Student: The target is the CD-NTase-associated protein 12/Pycsar effector protein TIR domain-containing protein from Candidatus Pacearchaeota.

Target sequence: MKLYLAHKASEEDKNELSQEMKRVVGKLDDLGIGWYCTFLDENIREKTRKDYIGNTIETIKGVDGTLAIIKSEEKNEGLLIEVGLIVGMQKKLFLPIRKGVMKGRYVRLLADKIIEFNGIDDLVNKSGGIK

Starting minibinder: SIARVARREAASIDGTARSAFQALHGAAEALWDGEPGDPEVQDAAPEDFSPAQQRRIRREIRETLAQIVTLFLRLFDEERARERRRQ

Here is the predicted structure of the unmutated complex.
Amino acid sequence: MKLYLAHKASEEDKNELSQEMKRVVGKLDDLGIGWYCTFLDENIREKTRKDYIGNTIETIKGVDGTLAIIKSEEKNEGLLIEVGLIVGMQKKLFLPIRKGVMKGRYVRLLADKIIEFNGIDDLVNKSGGIK
Amino acid sequence: SIARVARREAASIDGTARSAFQALHGAAEALWDGEPGDPEVQDAAPEDFSPAQQRRIRREIRETLAQIVTLFLRLFDEERARERRRQ
């Protein structure tokens, strides 16, 4: 199984975000789950230079689902599109949501699994149920 | 129901890749916002539905998103093919 990692990158501390994503993908490696994370891809600017949407489509066609990490209720255009594409392609959606965030939202119904977490260590520890 | 919002977005597609993309974005945004107080919603939060109701609503929403995405991908591919022929 291979998962596309979707997360908000704008207005984030880049060093902290990089370390968090490395922790998440390290856990996926331990579970034998393939992954792609745009934030960790050194070639992302070249890949998306001429056609960001086309690159996103081709990348998502190549995975079995998305791990969409939600830490706040702040909207992110890229995350919305990525979730919409994965669900519309009838692929798996795993939805880590920070505890207390997105309560009562219909987007929760789209997930094959919701993982409520407090902090990155908690998310990593709870990720054993991703299948 | 929230599935009605997704169907309304799908109905706005005018045969172009751009309008299909806009419909995808609008549907995803509506699901993110949860649109509390929508007169089509019976004041129930999604978690208050029975497991069977949740599965039905989820299926309806996923089917509508599938229609939007399928159409978008087709129109997007046709647009890219036209661009290649001009080059």
């Amino acid at each position: 199984m291979k998962l596309y990692l979707a997360h908000k990158a704008s207005e984030e501390d880049k060093n902290e975000l990089s370390q968090e994503m490395k922790r998440v993908v390290g856990k996926l490696d331990d579970l034998g789950i393939g992954w792609y994370c745009t934030f960790l891809d050194e070639n992302i600017r070249e890949k998306t230079r001429k056609d960001y949407i086309g690159n996103t489509i081709e990348t998502i066609k190549g995975v079995d689902g998305t791990l969409a990490i939600i830490k706040s209720e702040e909207k992110n255009e890229g995350l919305l599109i990525e979730v919409g594409l994965i669900v519309g392609m009838q692929k798996k959606l795993f939805l880590p949501i920070r505890k207390g965030v997105m309560k009562g939202r219909y987007v929760r119904l789209l997930a094959d699994k919701i993982i409520e977490f407090n902090g990155i260590d908690d998310l990593v520890n709870k990720s054993g149920g991703i299948k | 129901s929230i599935a009605r919002v997704a169907r309304r977005e799908a109905a706005s597609i005018d045969g172009t890749a751009r309008s299909a993309f806009q419909a995808l974005h609008g549907a995803a945004e509506a699901l993110w916002d949860g649109e509390p107080g929508d007169p089509e919603v019976q004041d129930a939060a999604p978690e208050d539905f029975s497991p069977a109701q949740q599965r039905r609503i989820r299926r309806e929403i996923r089917e509508t998103l599938a229609q939007i995405v399928t159409l978008f991908l087709r129109l997007f591919d046709e647009e890219r093919a036209r661009e290649r022929r001009r080059q």

Tutor: All structures and binding outcomes here are computational predictions, and none has been measured.

Student: In the binder's second helix, Ala28 touches target Leu80. What does Ala28Met do?

Tutor: It is predicted to strengthen binding, and this variant becomes the incumbent, the design that further edits build on. Methionine keeps target Leu80 and also reaches Val83, Gly84 and Leu110. It probably fills a hydrophobic space that alanine leaves open.

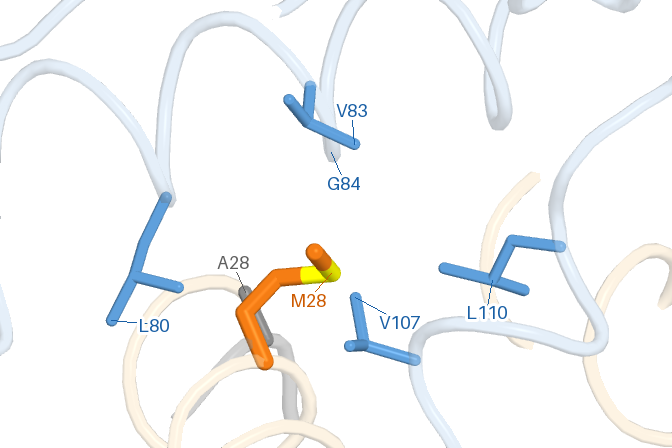
Ala28Met, with the old side chain gray, the new one orange, and target Leu80, Val83, Gly84, Val107 and Leu110 blue. Here and below, any dashes link polar atoms that lie close in one sampled model; the description keeps to bonds found in a majority of the models.

Student: Binder Ile57, in the third helix, rests against target Leu109. How does Ile57Leu compare?

Tutor: It is about level with the incumbent, so isoleucine stays. Leucine touches target Tyr106 as well as Leu109, but the two similar side chains seem to serve equally well.

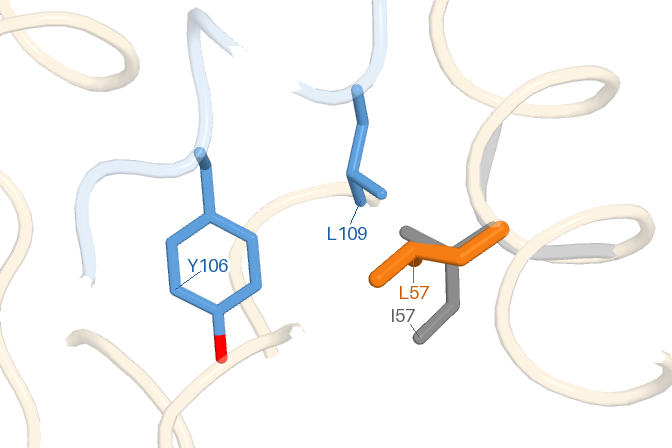
Ile57Leu beside target Tyr106 and Leu109.

Student: Further along that helix, Phe72 meets the target's Ile57 and Leu85. What about Phe72Leu?

Tutor: The edit is predicted to be harmless, but is not kept. Leucine only grazes target Leu85, while binder Leu73 picks up target Lys61. The aromatic ring appears dispensable.

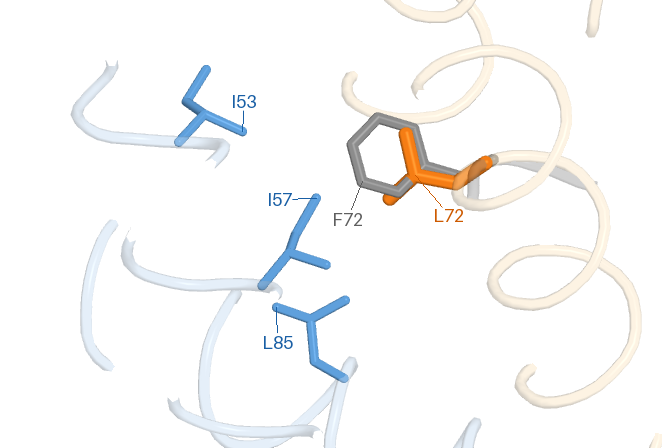
Phe72Leu with target Ile53, Ile57 and Leu85.

Student: Arg62, also in the third helix, touches target Val87 and hydrogen-bonds to the target backbone at Lys91 and Leu110. What happens with Arg62Asp?

Tutor: Predicted binding hardly changes, and the incumbent stands. Aspartate loses those bonds and just brushes target Val87 and Leu110. Binder Arg58 gains a hydrogen bond to the Leu110 backbone, which may compensate.

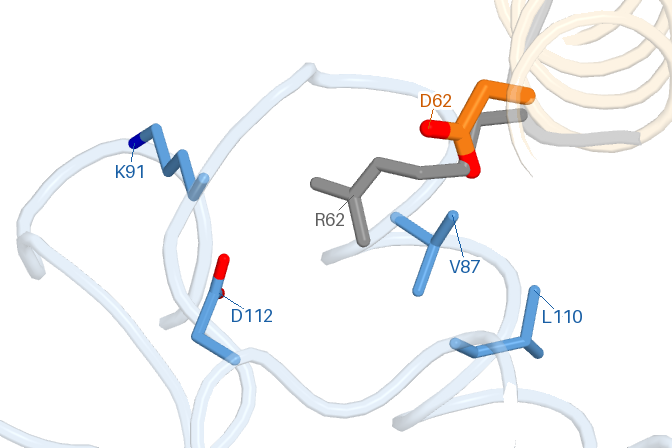
Arg62Asp near target Val87, Lys91, Leu110 and Asp112.

Student: Arg62Glu/Phe76Ile changes the same arginine along with third-helix Phe76, which covers target Ile53, Gly54 and Ile57. How does it fare?

Tutor: It roughly ties by the score, so neither edit is carried forward. Glutamate makes only glancing contact with target Val87 and Leu110, and isoleucine retains just target Ile57. New contacts elsewhere, including binder Phe21 with target Glu77, might offset the losses.

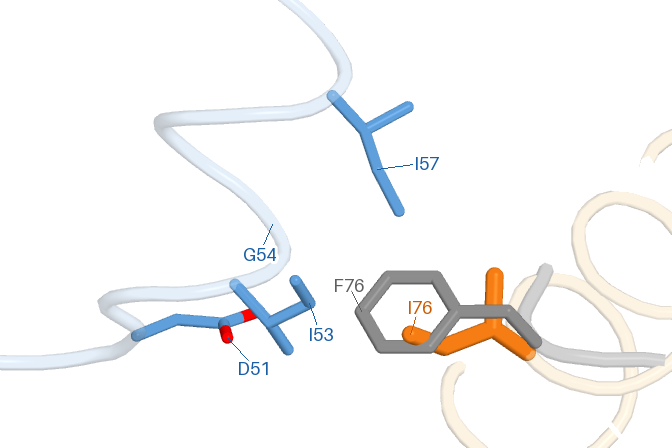
Phe76Ile with target Asp51, Ile53, Gly54 and Ile57.

Student: Binder loop residue Glu47 hydrogen-bonds to the backbone of target Gly104. What if it changes together with that phenylalanine, in Glu47His/Phe76Trp?

Tutor: The pair is predicted to be harmless, leaving the incumbent in place. Histidine has no lasting contact with the target, and tryptophan covers the same residues as phenylalanine. The larger ring seems to find nothing more to hold.

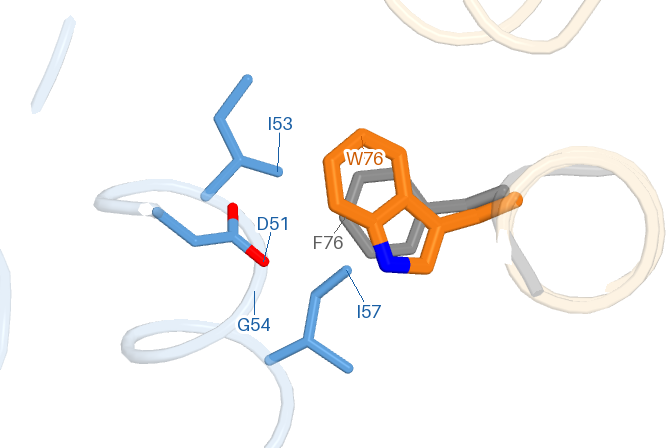
Phe76Trp beside target Asp51, Ile53, Gly54 and Ile57.

Student: In the second helix, Glu29 forms a salt bridge with target Lys75. What comes of Glu29Trp?

Tutor: The variant is neither superior nor inferior by the score, and glutamate stays. Tryptophan lies against target Lys75 and Leu80, so added nonpolar contact may balance the lost charge pair.

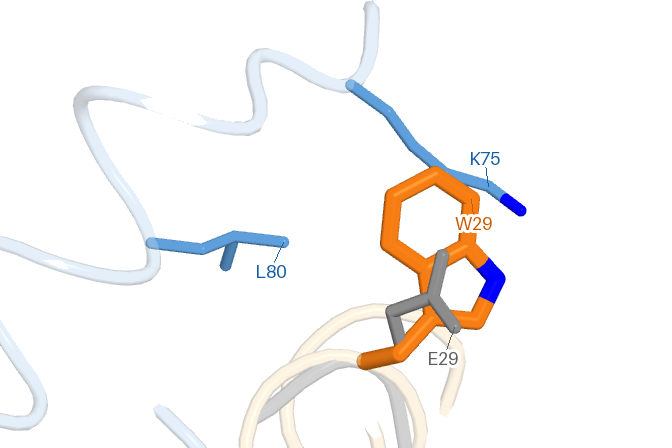
Glu29Trp with target Lys75 and Leu80.

Student: Binder loop residue Pro46 sits against target Gly104, Tyr106 and Leu109. What about Pro46Leu/Arg62Lys, which also replaces the arginine beside target Val87?

Tutor: Predicted binding is much the same, so the incumbent holds. Leucine loses target Tyr106 but keeps Gly104 and Leu109, and its backbone hydrogen-bonds to that of Gly104. Lysine touches target Val87 without arginine's hydrogen bonds. Gains and losses may cancel.

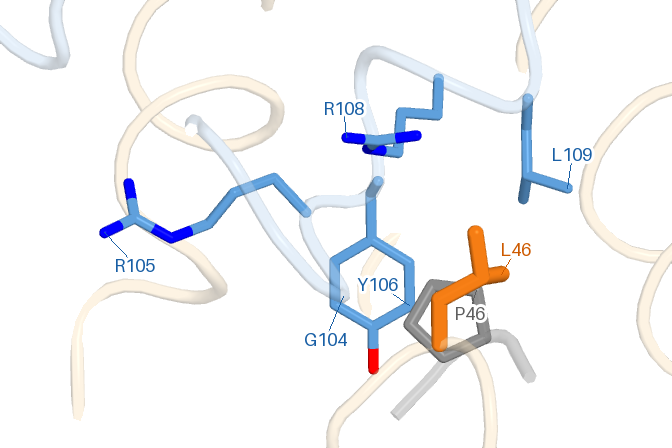
Pro46Leu among target Gly104, Arg105, Tyr106, Arg108 and Leu109.

Student: In the second helix, Leu31 contacts target Tyr106, Val107 and Leu110, with backbone-to-backbone hydrogen bonds to Tyr106 and Val107. Binder Asp33 forms a salt bridge with target Lys75. What does Leu31Asp/Asp33Thr do?

Tutor: It is predicted to weaken binding and is dropped. Asp31 touches only target Tyr106, without the backbone bonds, and Thr33 meets Lys75 with no salt bridge. Putting a charge into a hydrophobic patch is a plausible cause, though this pair cannot separate the edits.

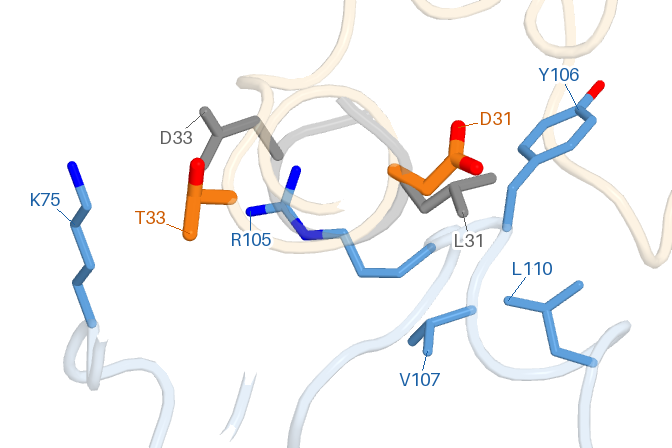
Leu31Asp/Asp33Thr with target Lys75, Arg105, Tyr106, Val107 and Leu110.

Student: And if only that partner of target Lys75 changes, with Asp33Asn?

Tutor: That is predicted to be harmless, though it is not adopted. Asparagine gives up the salt bridge and skims target Lys75 and Arg105. The bridge thus looks optional, which points toward Leu31Asp as the trouble in the previous variant, although threonine could behave differently from asparagine.

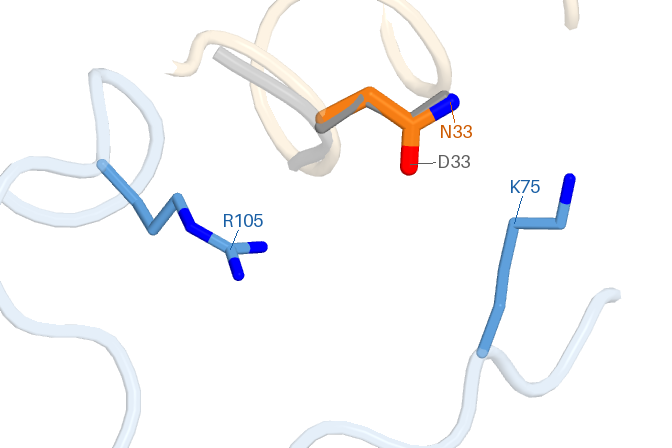
Asp33Asn near target Lys75 and Arg105.

Student: Leu24, in the second helix, lies against target Ile81, Gly84 and Leu85. How does Leu24Trp turn out?

Tutor: It is inferior by the score, so leucine remains. Tryptophan reaches the same residues, but binder His25, Leu65 and Val69 lose touch with target Ile81, Leu110 and Leu85, respectively. The bulky ring probably crowds a place where the helices already fit closely.

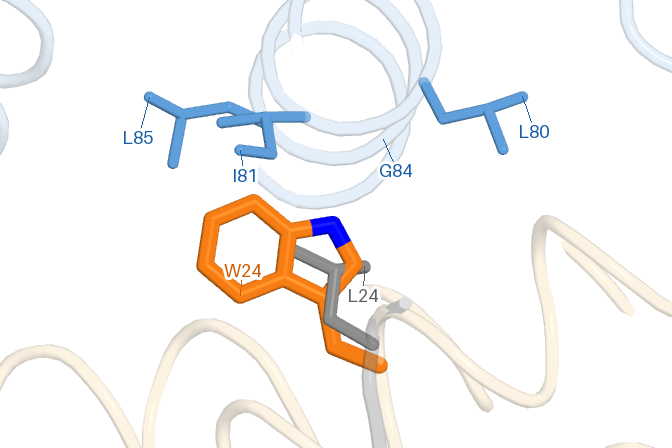
Leu24Trp with target Leu80, Ile81, Gly84 and Leu85.

Student: Ile2, in the first helix, touches target Tyr106, and binder Glu29 pairs with target Lys75. What about Ile2Pro/Glu29Asp?

Tutor: There is little predicted difference, and neither edit is kept. Proline still meets Tyr106, and aspartate preserves the salt bridge. Proline often disrupts helices, but is probably tolerated so near the start of one.

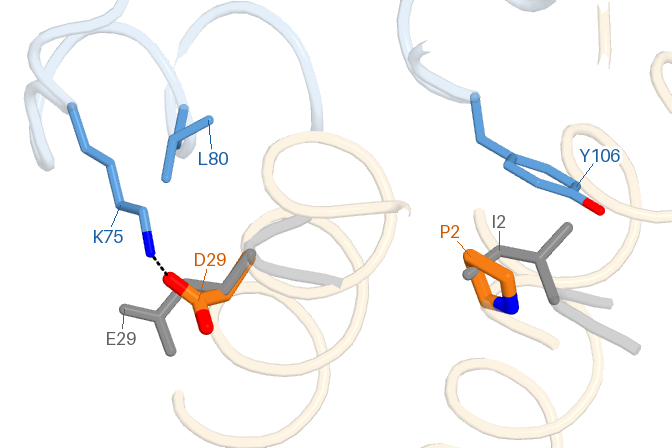
Ile2Pro/Glu29Asp with target Lys75, Leu80 and Tyr106.

Student: Gly34, in the loop after the second helix, has no persistent target contact, while Arg62 bonds to the target backbone at Lys91 and Leu110. What does Gly34Ile/Arg62Lys give?

Tutor: Together the edits are predicted to be helpful, and they join Ala28Met in a new incumbent. Isoleucine reaches target Tyr106, while lysine touches Val87 and Leu110 and hydrogen-bonds to the latter's backbone. Binder Pro36 and Val41 also gain contact with target Gly104 and Tyr106, respectively. The loop may sit more snugly, but neither edit can be credited alone.

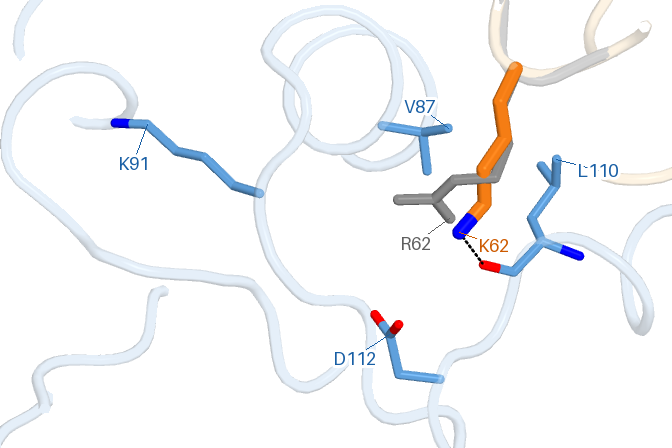
Arg62Lys beside target Val87, Lys91, Leu110 and Asp112.

Student: In that loop, Glu35 forms a salt bridge with target Arg105, and binder Phe76 still covers target Ile53, Gly54 and Ile57. How does Glu35Arg/Phe76Leu compare?

Tutor: It scores about even with the new incumbent, which stays. Arg35 sits near the like charge of target Arg105 but forms a salt bridge with target Glu73, perhaps a fair exchange. Leucine scarcely reaches target Ile57, again suggesting that position 76 is forgiving.

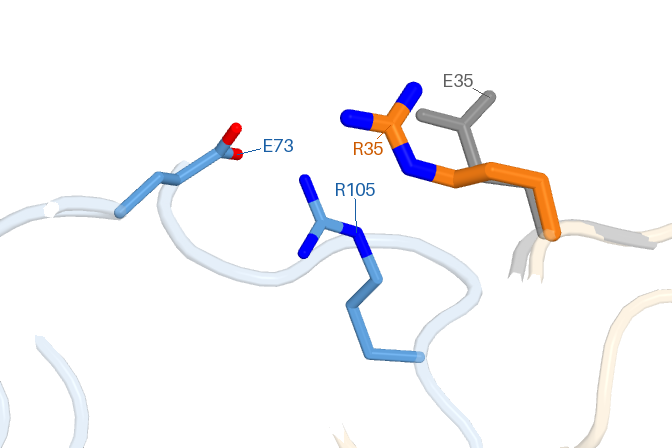
Glu35Arg with target Glu73 and Arg105.

Student: Back at binder Pro46, against target Gly104, Tyr106 and Leu109, what is the effect of Pro46Gln?

Tutor: This edit is predicted to be harmful, and proline is retained. Glutamine keeps only a faint contact with Gly104, and the backbones of binder Asp43 and Ala44 lose their hydrogen bonds to target Tyr106. Since leucine is tolerated here in an earlier pair, nonpolar contact may matter more than proline's rigidity.

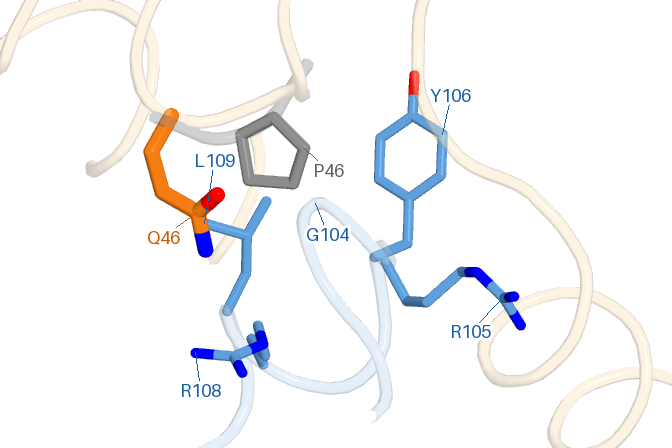
Pro46Gln among target Gly104, Arg105, Tyr106, Arg108 and Leu109.

Student: His25, in the second helix, touches target Glu77 and Ile81. What about His25Lys?

Tutor: Predicted binding is essentially unchanged, so histidine stays. Lysine gains a salt bridge with Glu77 but loses Ile81, and the two effects may offset each other.

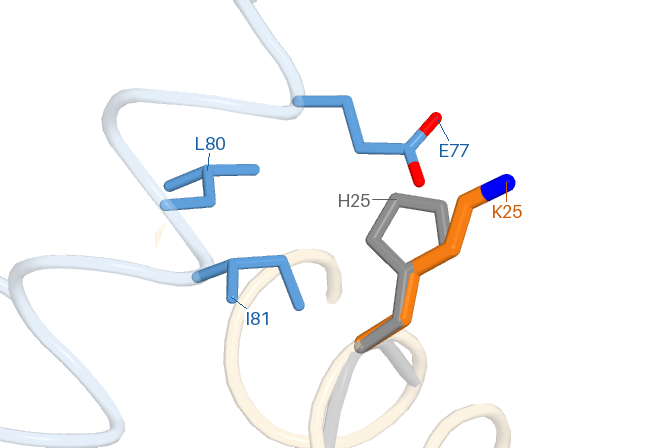
His25Lys near target Glu77, Leu80 and Ile81.

Student: Val69, in the third helix, contacts target Leu85 and Gly88. What follows from Val69Ser?

Tutor: It is predicted to be harmless, without displacing the incumbent. The smaller, polar serine keeps only Gly88. The contacts do not clearly explain why that costs so little.

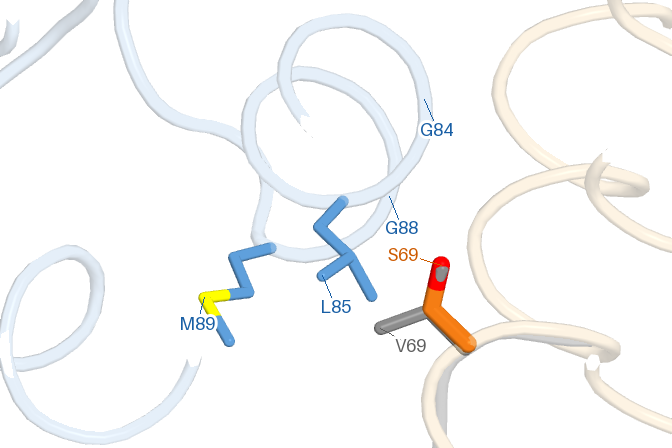
Val69Ser with target Gly84, Leu85, Gly88 and Met89.

Student: Binder Ile34 touches target Tyr106, whereas third-helix Leu71 makes no regular contact with the target. How does Ile34Ala/Leu71Arg do?

Tutor: It is on a par with the incumbent by the score, and is set aside. Alanine still reaches Tyr106, and arginine stays off the interface. Isoleucine's full bulk therefore seems unnecessary at position 34.

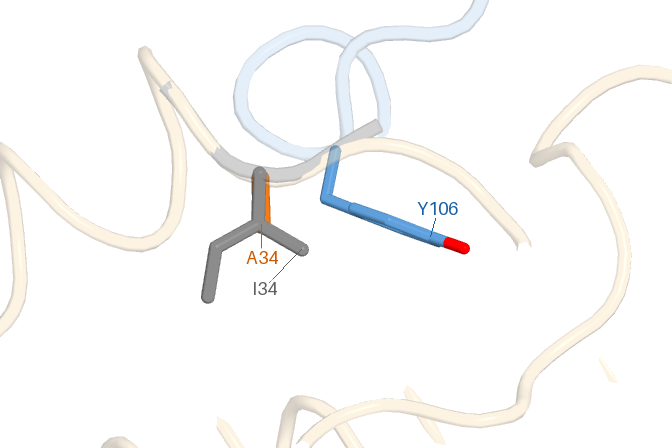
Ile34Ala beside target Tyr106.

Student: Which design is best overall?

Tutor: The incumbent carrying Ala28Met/Gly34Ile/Arg62Lys. It is far superior to the start by the score, and its interface is predicted with confidence.

Final sequence: SIARVARREAASIDGTARSAFQALHGAMEALWDIEPGDPEVQDAAPEDFSPAQQRRIRREIKETLAQIVTLFLRLFDEERARERRRQ

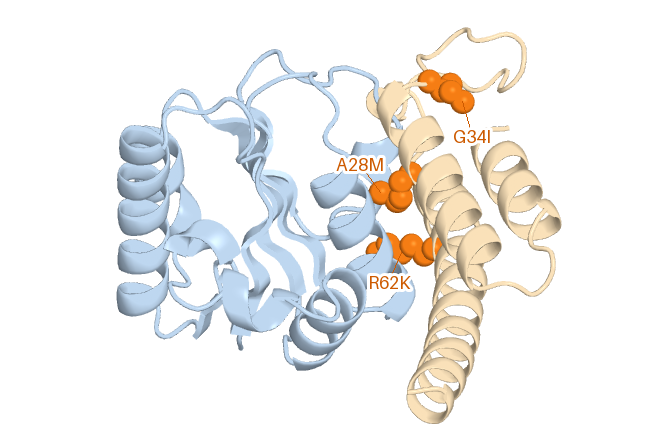
The whole final complex, with the target pale blue, the binder pale orange and the side chains that differ from the start as orange spheres.

Student: So what does this target want from a binder?

Tutor: The predictions favor a closely fitted hydrophobic face on the second helix. Binder Met28 reaches target Leu80, Val83, Gly84 and Leu110, binder Leu24 fits against target Ile81 and Leu85, and binder Leu31 adds nonpolar contact and backbone bonds at target Tyr106 and Val107. Binder Trp32 also makes broad contact, though no variant tests it.

They also favor a binder loop lying along target Gly104 to Leu109, with a nonpolar residue such as proline at 46. Ile34 and Lys62 are favored as a pair, although alanine appears adequate at 34. Binder positions 62, 69, 72 and 76 accept varied replacements, and the salt bridges from 29 and 33 each look dispensable. What the predictions advise against is tryptophan's bulk at 24, polar glutamine at 46 and, probably, a negative charge at 31.